# Fitting a Nanobody to a HicB-like Antitoxin

The target is a *Peptostreptococcus* protein containing a HicB-like antitoxin domain, and the sequence used may cover just one domain. The binding site spans strands, loops and a helical face with both nonpolar and acidic side chains.

Target: MKKVFTYPIVAREVEKDWIIYIPDFEMFGGVTQAKRTRDIRKMAADYIEVAIKELHESCESIPKASKIKDVKRDDSTDYRMYVSVEIDL

Starting nanobody: DVQLVESGGGLVQPGGSLRLSCAASGFRVLLFPMGWFRQAPGKEREFIGTIAGGSSKTWYAVSEKGRFTISRDNSKNTLYLQMNSLRPEDTAVYYCARDSGFSPRLEYAYWGQGTLVTVSS

Predicted complex (target, then binder):
């Protein structure tokens, strides 16, 4: 059954790498990375898909998505965005 | 409790290959960024490469490109470093490390005890 999941993320450029933080998955890590700006959304989506499939297979609750307005920006270089992924569960 | 235990180190001849393992407990290796580092006698700890959280994507220090490969086996909760074409300069203690998971800054907060690799004829 296909479902669409949407989560806010924070992307920060650090020494020419992009560090991607996914607050709603912090308890499971919630961090990934990308080399290029154009890959940020794909890497975040990949993380969300893997995490949700792992949680589903373990019969654990899938995190509720935060609203982007509630996701903190701690640095002027932080970019907040929504990332959506379609997952076949 | 988070634990990382490296193994697979030993004596190998130049040109040889070795696969290091990093057995993890207390977290899912699939869901955290992880990296491999090494420290040769008298030198600072050196970054080798990283594998992204929730992905099979890897990135390596430029000097190590093509000789070393990072992978993981999710069923065994284990991270690997495959090292090929080994040189005496690769002699070091090798460490695996896990990201802290608390911010959009990649910070390796958890470390194993290390495993010694000696490359000598």
């Amino acid at each position: 059954m296909k479902k669409v999941f949407t989560y806010p993320i924070v992307a920060r450029e650090v020494e020419k790498d992009w560090i991607i933080y996914i607050p709603d998955f912090e308890m499971f890590g919630g961090v990934t990375q990308a080399k290029r700006t154009r890959d940020i959304r794909k890497m975040a989506a990949d993380y969300i898909e893997v995490a949700i499939k792992e949680l589903h297979e373990s019969c654990e609750s899938i995190p509720k998505a935060s609203k982007i307005k509630d996701v903190k920006r701690d640095d002027s270089t932080d970019y907040r965005m929504y990332v959506s992924v379609e997952i076949d569960l | 409790d988070v634990q990382l235990v490296e193994s697979g180190g030993g004596l190998v001849q130049p040109g040889g290959s070795l696969r290091l393992s990093c057995a993890a407990s207390g977290f899912r290796v699939l869901l955290f960024p992880m990296g491999w580092f090494r420290q040769a006698p008298g030198k600072e700890r050196e970054f080798i490469g990283t594998i992204a959280g929730g992905s099979s994507k890897t990135w390596y220090a430029v000097s190590e490109k093509g000789r070393f490969t990072i992978s993981r086996d999710n069923s065994k909760n284990t991270l690997y470093l495959q090292m090929n074409s080994l040189r005496p300069e690769d002699t070091a203690v090798y460490y695996c490390a896990r990201d802290s998971g608390f911010s959009p800054r990649l910070e390796y907060a958890y470390w194993g005890q290390g495993t010694l690799v000696t490359v000598s004829s």

Numbering runs sequentially along each chain, not by an antibody scheme. All structures and binding changes here are computed predictions, not experimental observations.

At the start, the binder's CDR1 loop lies against target Phe28, Gly29 and the helix around Tyr47. CDR2 meets target Thr32 to Lys35 and Met43, while CDR3 reaches target Ile19 and Glu26. Each mutant is made from, and compared with, the best design so far, called the parent sequence.

## 1. G53L

Weaker or stronger in the prediction: the binder with G53L?

Result: Weaker, as modelled. In CDR2, Gly53 makes a backbone hydrogen bond to target Thr32. With leucine, no reliable pose emerges, perhaps because a bulky side chain crowds this close approach.

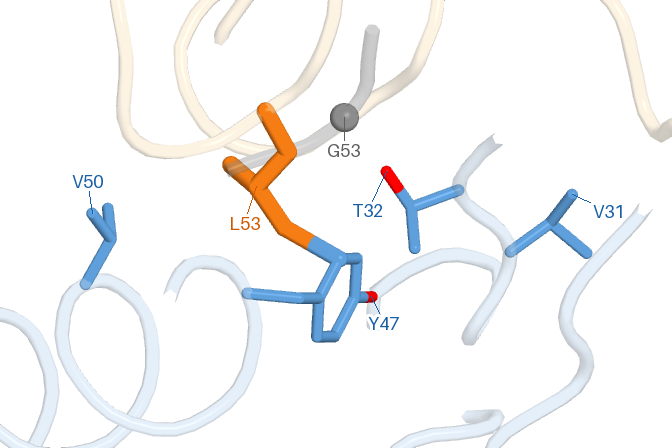
G53L beside target Val31, Thr32, Tyr47 and Val50, with the old side chain gray, the new one orange and target residues blue. Throughout, dashed lines are the polar contacts of just the one model drawn; some don't hold up in repeat predictions, and the text doesn't count them.

## 2. L106G

Before I put L106G on the order sheet, tell me: is it predicted to hurt binding?

Result: No, it is predicted to help, and this becomes the parent sequence. CDR3 gives up Leu106's packing against target Ile19, while binder Arg105 gains contact with target Val14. Glycine's flexibility may let this version of the loop settle differently.

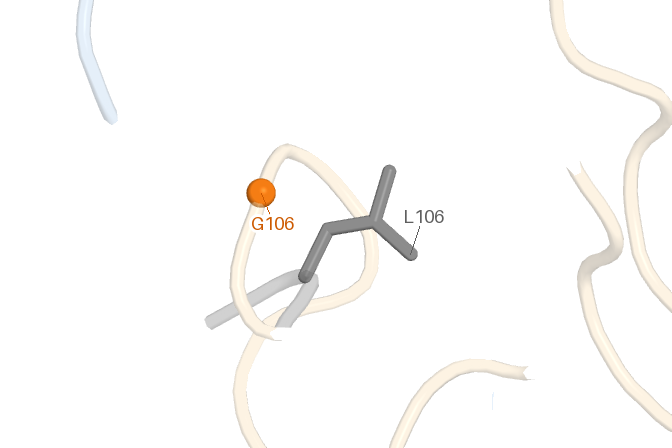
L106G, with the old binder laid onto the new pose and no target residue near enough to draw.

## 3. G53A

Is the G53A mutant a stronger predicted binder than the parent sequence?

Result: No, it is predicted to be far weaker. Adding just a methyl group where the binder's backbone bonds to target Thr32 leaves the pose uncertain. The fit seems unforgiving in this sequence.

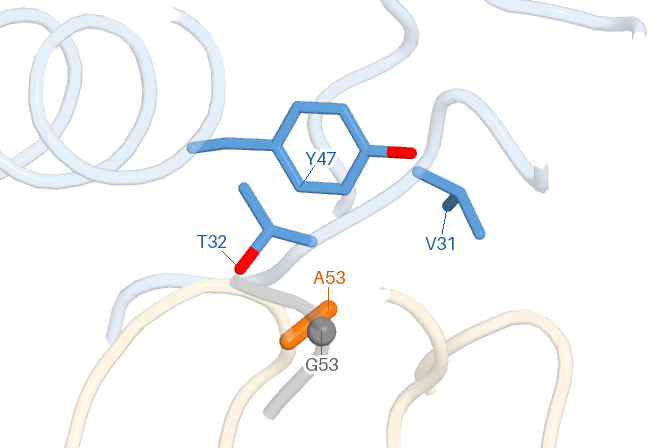
G53A beside target Val31, Thr32 and Tyr47.

## 4. F32Y

Weaker or stronger, as computed: the binder with F32Y?

Result: Far weaker, by prediction. Either ring in CDR1 rests against target Phe28 and Gly29. Binder Arg105 loses target Val14, but the contacts hardly explain so large a drop.

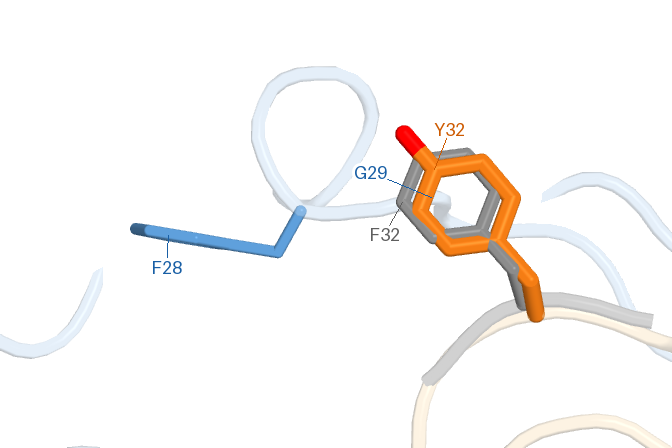
F32Y beside target Phe28 and Gly29.

## 5. P33I

Before I order P33I, should we expect it to hurt binding?

Result: No, predicted binding improves, and the change is kept. In CDR1, Pro33 touches only target Val31, whereas isoleucine extends along Val31, Thr32 and Gln33, probably covering that strand better. Binder Thr50 also gains a hydrogen bond to target Gln33, and binder Phe102 gains packing against target Pro23 and Gly30.

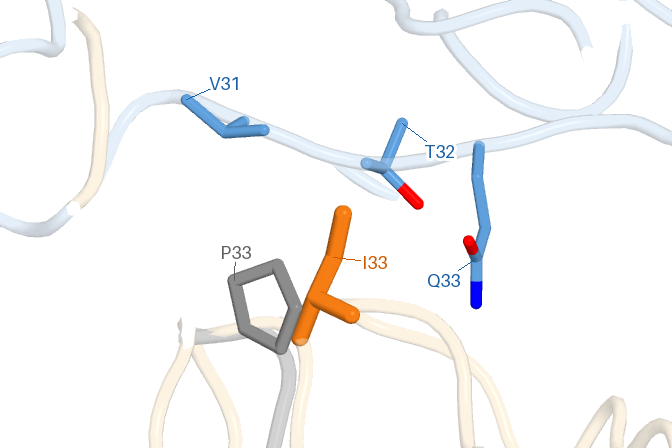
P33I beside target Val31, Thr32 and Gln33.

## 6. F32Y

With binder Ile33 in place, is the F32Y mutant predicted to bind more strongly than the parent sequence?

Result: No, it is modelled as weaker. Tyrosine keeps the packing against target Phe28 and Gly29 and adds a hydrogen bond to the Gly29 backbone, so the contacts leave the loss unexplained.

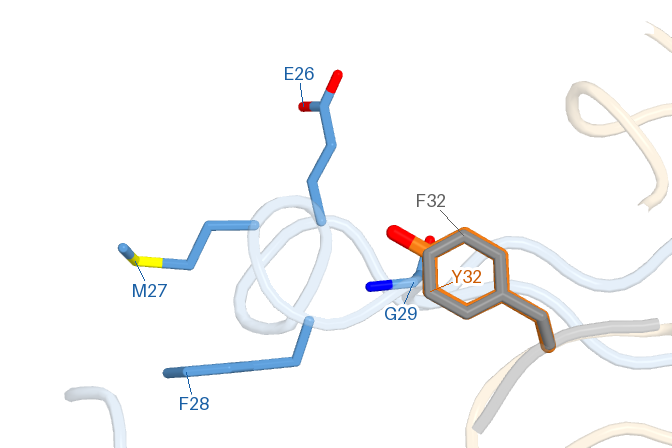
F32Y beside target Glu26, Met27, Phe28 and Gly29.

## 7. G53Q

Weaker or stronger in the model: the binder with G53Q?

Result: Far weaker, as predicted. Glycine's backbone bond to target Thr32 gives way to an unresolved pose. Glutamine is long and polar, and may be hard to bury so close to the strand.

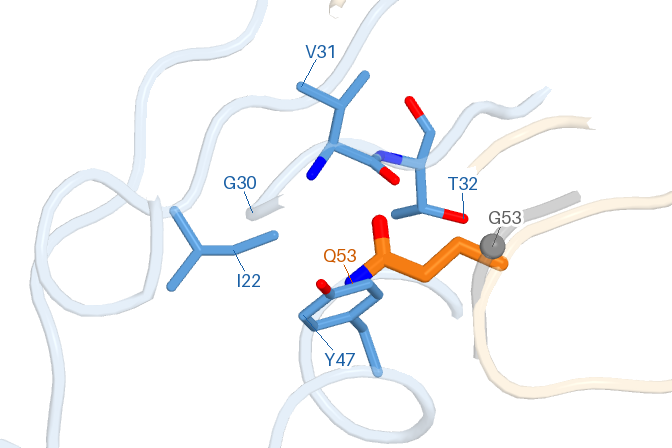
G53Q laid onto the earlier pose, near target Val31, Thr32 and Tyr47.

## 8. F32Y+G53A+F102Y

Before F32Y+G53A+F102Y goes on the order sheet, does it hurt predicted binding?

Result: No, it actually helps in the prediction, and all three changes enter the parent sequence. Binder Tyr32 keeps its packing and hydrogen-bonds to the backbone of target Gly29. Binder Ala53 retains the backbone bond to target Thr32 and now nestles against Thr32 and Tyr47.

In CDR3, Phe102 covers target Tyr21, Ile22, Pro23, Glu26, Gly30 and Val31, but its replacement finds no consistent contact in this model. Binder Trp59 also loses target Ala34. F32Y and G53A each do badly alone in earlier mutants, which suggests that their effects depend on context. No single change can take the credit.

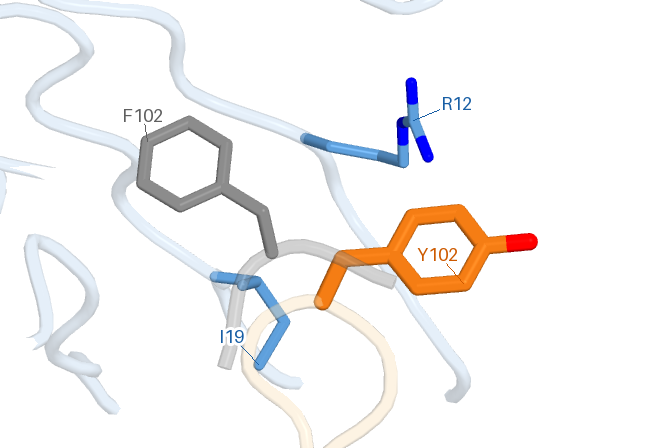
F102Y, with the old binder laid onto the new pose, near target Arg12 and Ile19.

## 9. L30I

Is the L30I mutant expected to bind more strongly than the parent sequence?

Result: Yes, it is predicted to be stronger and is carried forward. Both CDR1 side chains lie against Val50 and Glu54 on the target helix. Binder Leu31 regains target Val50, and binder Trp59 regains target Ala34, so branching nearer the backbone may seat the binder better.

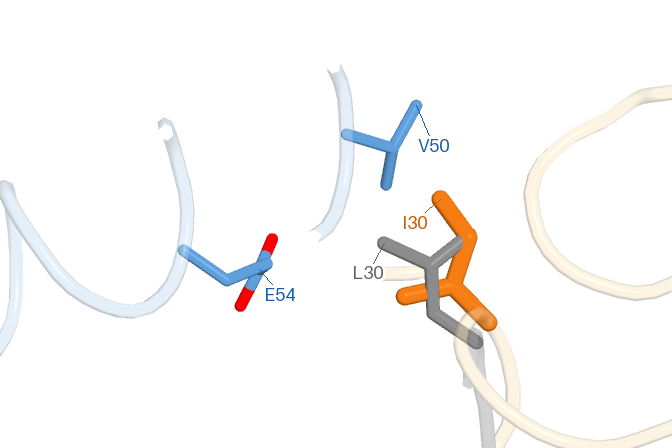
L30I beside target Val50 and Glu54.

## 10. Y102D

Weaker or stronger, by prediction: the binder with Y102D?

Result: Neither. Predicted binding is about the same, and the parent sequence stays. In the current parent's model, binder Tyr102 does lie against target Tyr21, Pro23, Glu26 and Val31. Aspartate holds no stable contact, and binder Trp59 loses target Ala34, suggesting these contacts are dispensable.

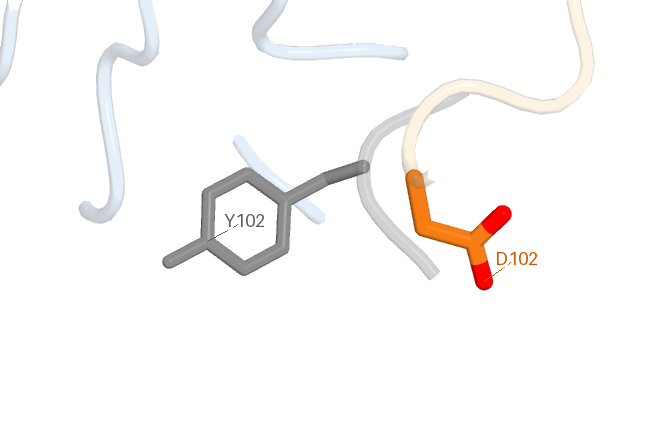
Y102D, with the old binder laid onto the new pose and no target residue near enough to draw.

## 11. Y102F

Before I order Y102F, tell me: is binding expected to suffer?

Result: No, it is essentially neutral in the model, and tyrosine stays. Phenylalanine touches the same target residues, Tyr21, Pro23, Glu26 and Val31, so the hydroxyl appears to add little.

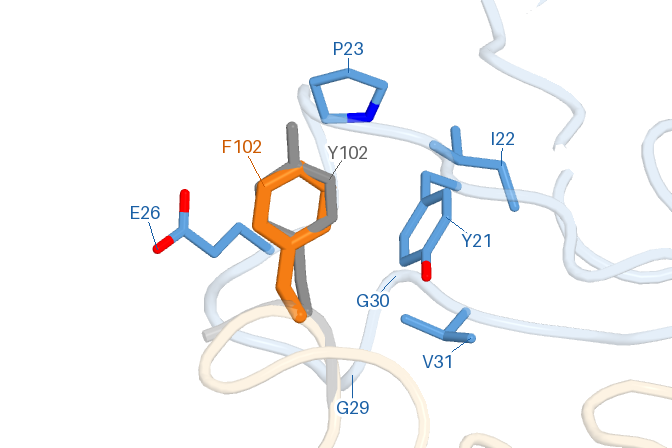
Y102F beside target Tyr21, Pro23, Glu26 and Val31.

## 12. K57S

Is the K57S mutant a stronger computed binder than the parent sequence?

Result: No, it is predicted to be about equivalent and is not kept. In CDR2, Lys57 leans on target Met43, which the shorter serine only grazes. That contact probably contributes little.

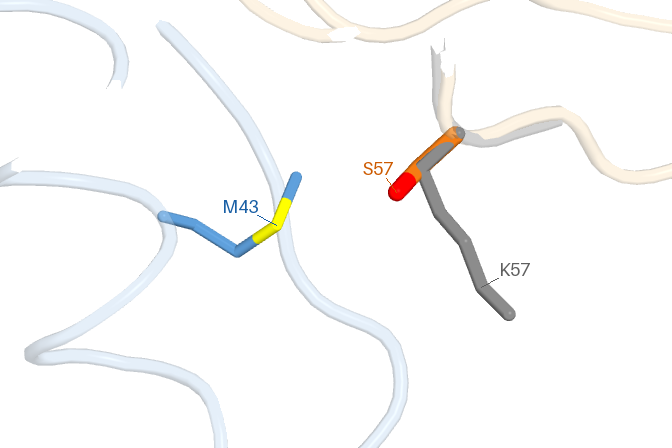
K57S beside target Met43.

## 13. L31N

Weaker or stronger, as modelled: the binder with L31N?

Result: Far weaker in the prediction. In CDR1, Leu31 sits against target Tyr47, Val50 and Ala51, with a backbone hydrogen bond to Tyr47. Asparagine yields no dependable pose. It is similar in size, so the likely cost is placing a polar amide on a nonpolar patch.

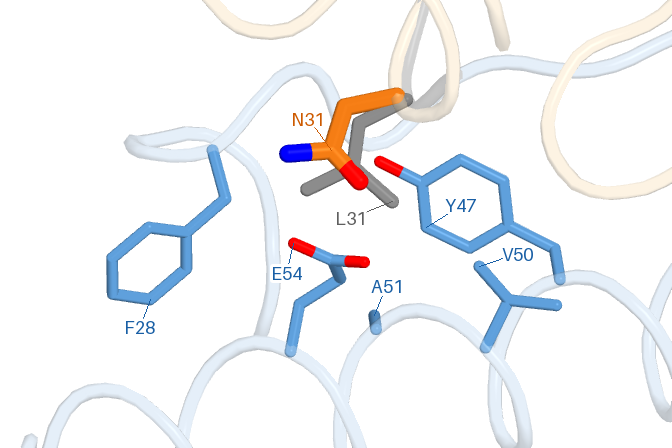
L31N laid onto the earlier pose, near target Phe28, Tyr47, Val50 and Ala51.

## 14. Y32D

Before I put Y32D on the order sheet, is it predicted to hurt binding?

Result: Yes, predicted binding suffers badly. Binder Tyr32 covers target Phe28 and Gly29 and bonds to the Gly29 backbone. With aspartate, the binder cannot be placed with confidence. Losing the ring and bringing a charge beside target Phe28 may both be costly.

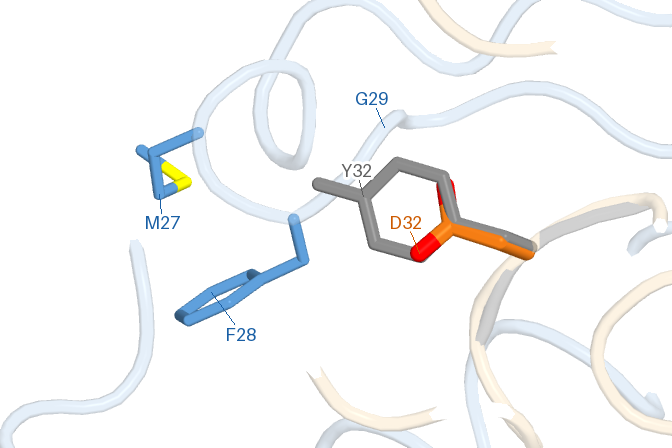
Y32D beside target Met27, Phe28 and Gly29.

## 15. Y102Q

Is the Y102Q mutant predicted to bind more tightly than the parent sequence?

Result: No, it is computed to be about equivalent, so tyrosine remains. Glutamine makes no lasting contact where the ring meets target Tyr21, Pro23, Glu26 and Val31. As with aspartate, giving up that broad contact seems to cost little.

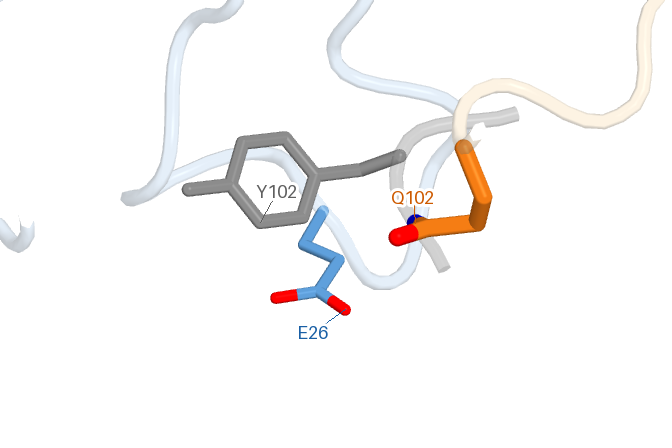
Y102Q, with the old binder laid onto the new pose, near target Glu26.

## 16. Y32W

Weaker or stronger in the prediction: the binder with Y32W?

Result: Neither, as modelled, and the parent sequence stands. Tryptophan still covers target Phe28 and Gly29, with the hydrogen bond moving to the Phe28 backbone, while binder Tyr102 loses target Val31. A larger aromatic ring apparently serves about as well.

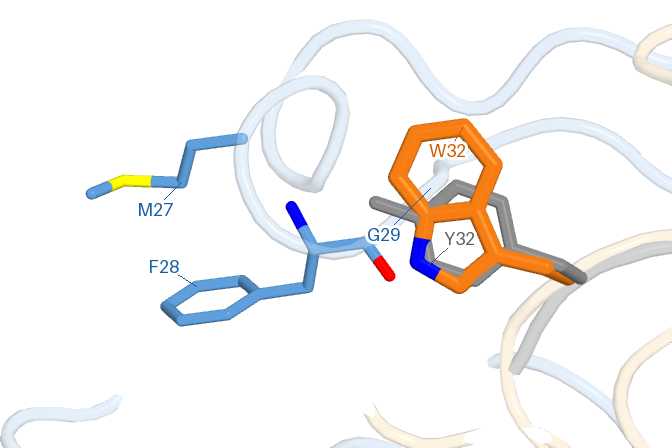
Y32W beside target Met27, Phe28 and Gly29.

## 17. G106L

Before I order G106L, tell me: does it hurt computed binding?

Result: No, it is predicted to help, and the change is adopted. Where glycine has no regular partner, the restored leucine touches target Ile19 and now Val31 too. Binder Pro104 gains a backbone hydrogen bond to target Arg12. Since removing this leucine helps in mutant 2, the intervening changes may have altered how CDR3 sits.

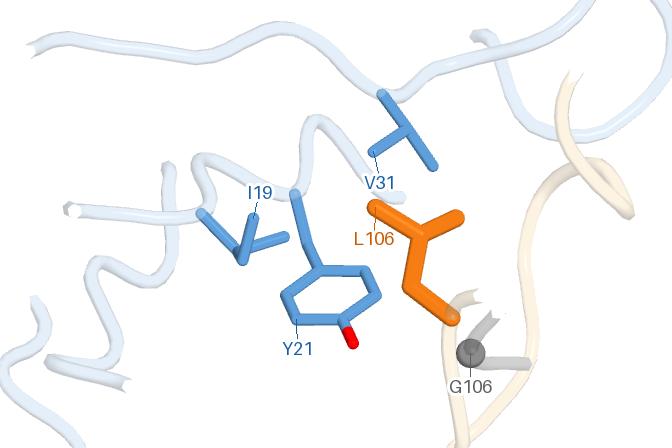
G106L beside target Ile19, Tyr21 and Val31.

## 18. I33V+W59Y+G101E

Is the I33V+W59Y+G101E mutant a stronger predicted binder than the parent sequence?

Result: No, it is predicted to be far weaker. Binder Val33 keeps target Thr32 but loses Val31 and Gln33. In CDR2, Tyr59 preserves tryptophan's contacts with target Gln33 and Lys35. In CDR3, Glu101 brushes target Gly29 and Val31, as glycine does, and also the acidic Glu26.

Binder Tyr102 loses target Pro23, Glu26 and a backbone bond with Gly29, but gains a hydrogen bond to Asp74. Binder Arg105 gains target Val14 and a salt bridge with Glu15. Thinner packing or charge repulsion may outweigh these gains, but no single change can be blamed.

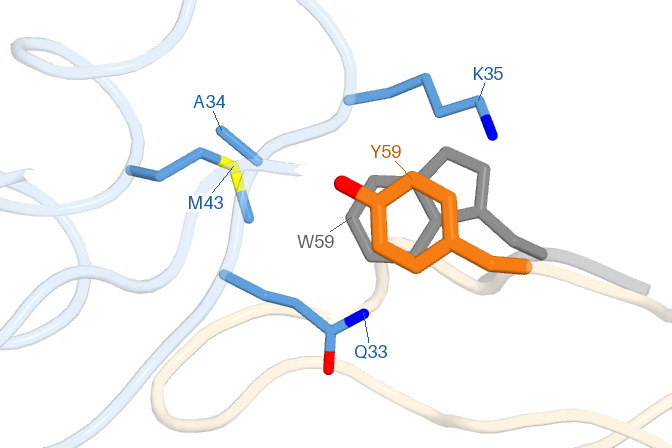
W59Y beside target Gln33, Ala34, Lys35 and Met43.

## What this target wants

The best design is mutant 17, which carries L30I+F32Y+P33I+G53A+F102Y relative to the start. It is predicted to bind far better than the starting nanobody, with a confidently modelled interface.

Final nanobody: DVQLVESGGGLVQPGGSLRLSCAASGFRVILYIMGWFRQAPGKEREFIGTIAAGSSKTWYAVSEKGRFTISRDNSKNTLYLQMNSLRPEDTAVYYCARDSGYSPRLEYAYWGQGTLVTVSS

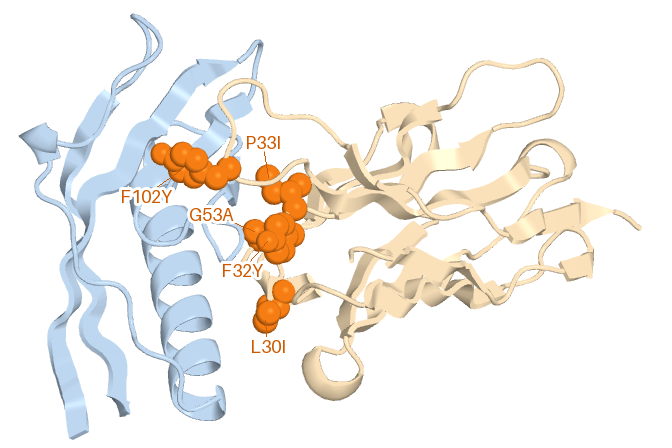
The final complex, with the target pale blue, the binder pale orange and side chains that differ from the start as orange spheres.

The predictions favor an interface built around a largely hydrophobic CDR1. Binder Ile30 and Leu31 meet the target helix, an aromatic tyrosine or tryptophan at 32 covers target Phe28 and Gly29, and binder Ile33 follows the strand from target Val31 to Gln33. Binder Arg28 forms salt bridges with target Glu54 and Glu60, though no mutant tests their value.

Binder position 53 should stay small: glycine, or alanine with the later neighbors. Leucine at 106 is likewise favored only in the later sequence, while 57 and 102 tolerate the replacements tried. The predictions argue against asparagine at binder position 31, aspartate at 32 and bulky side chains at 53.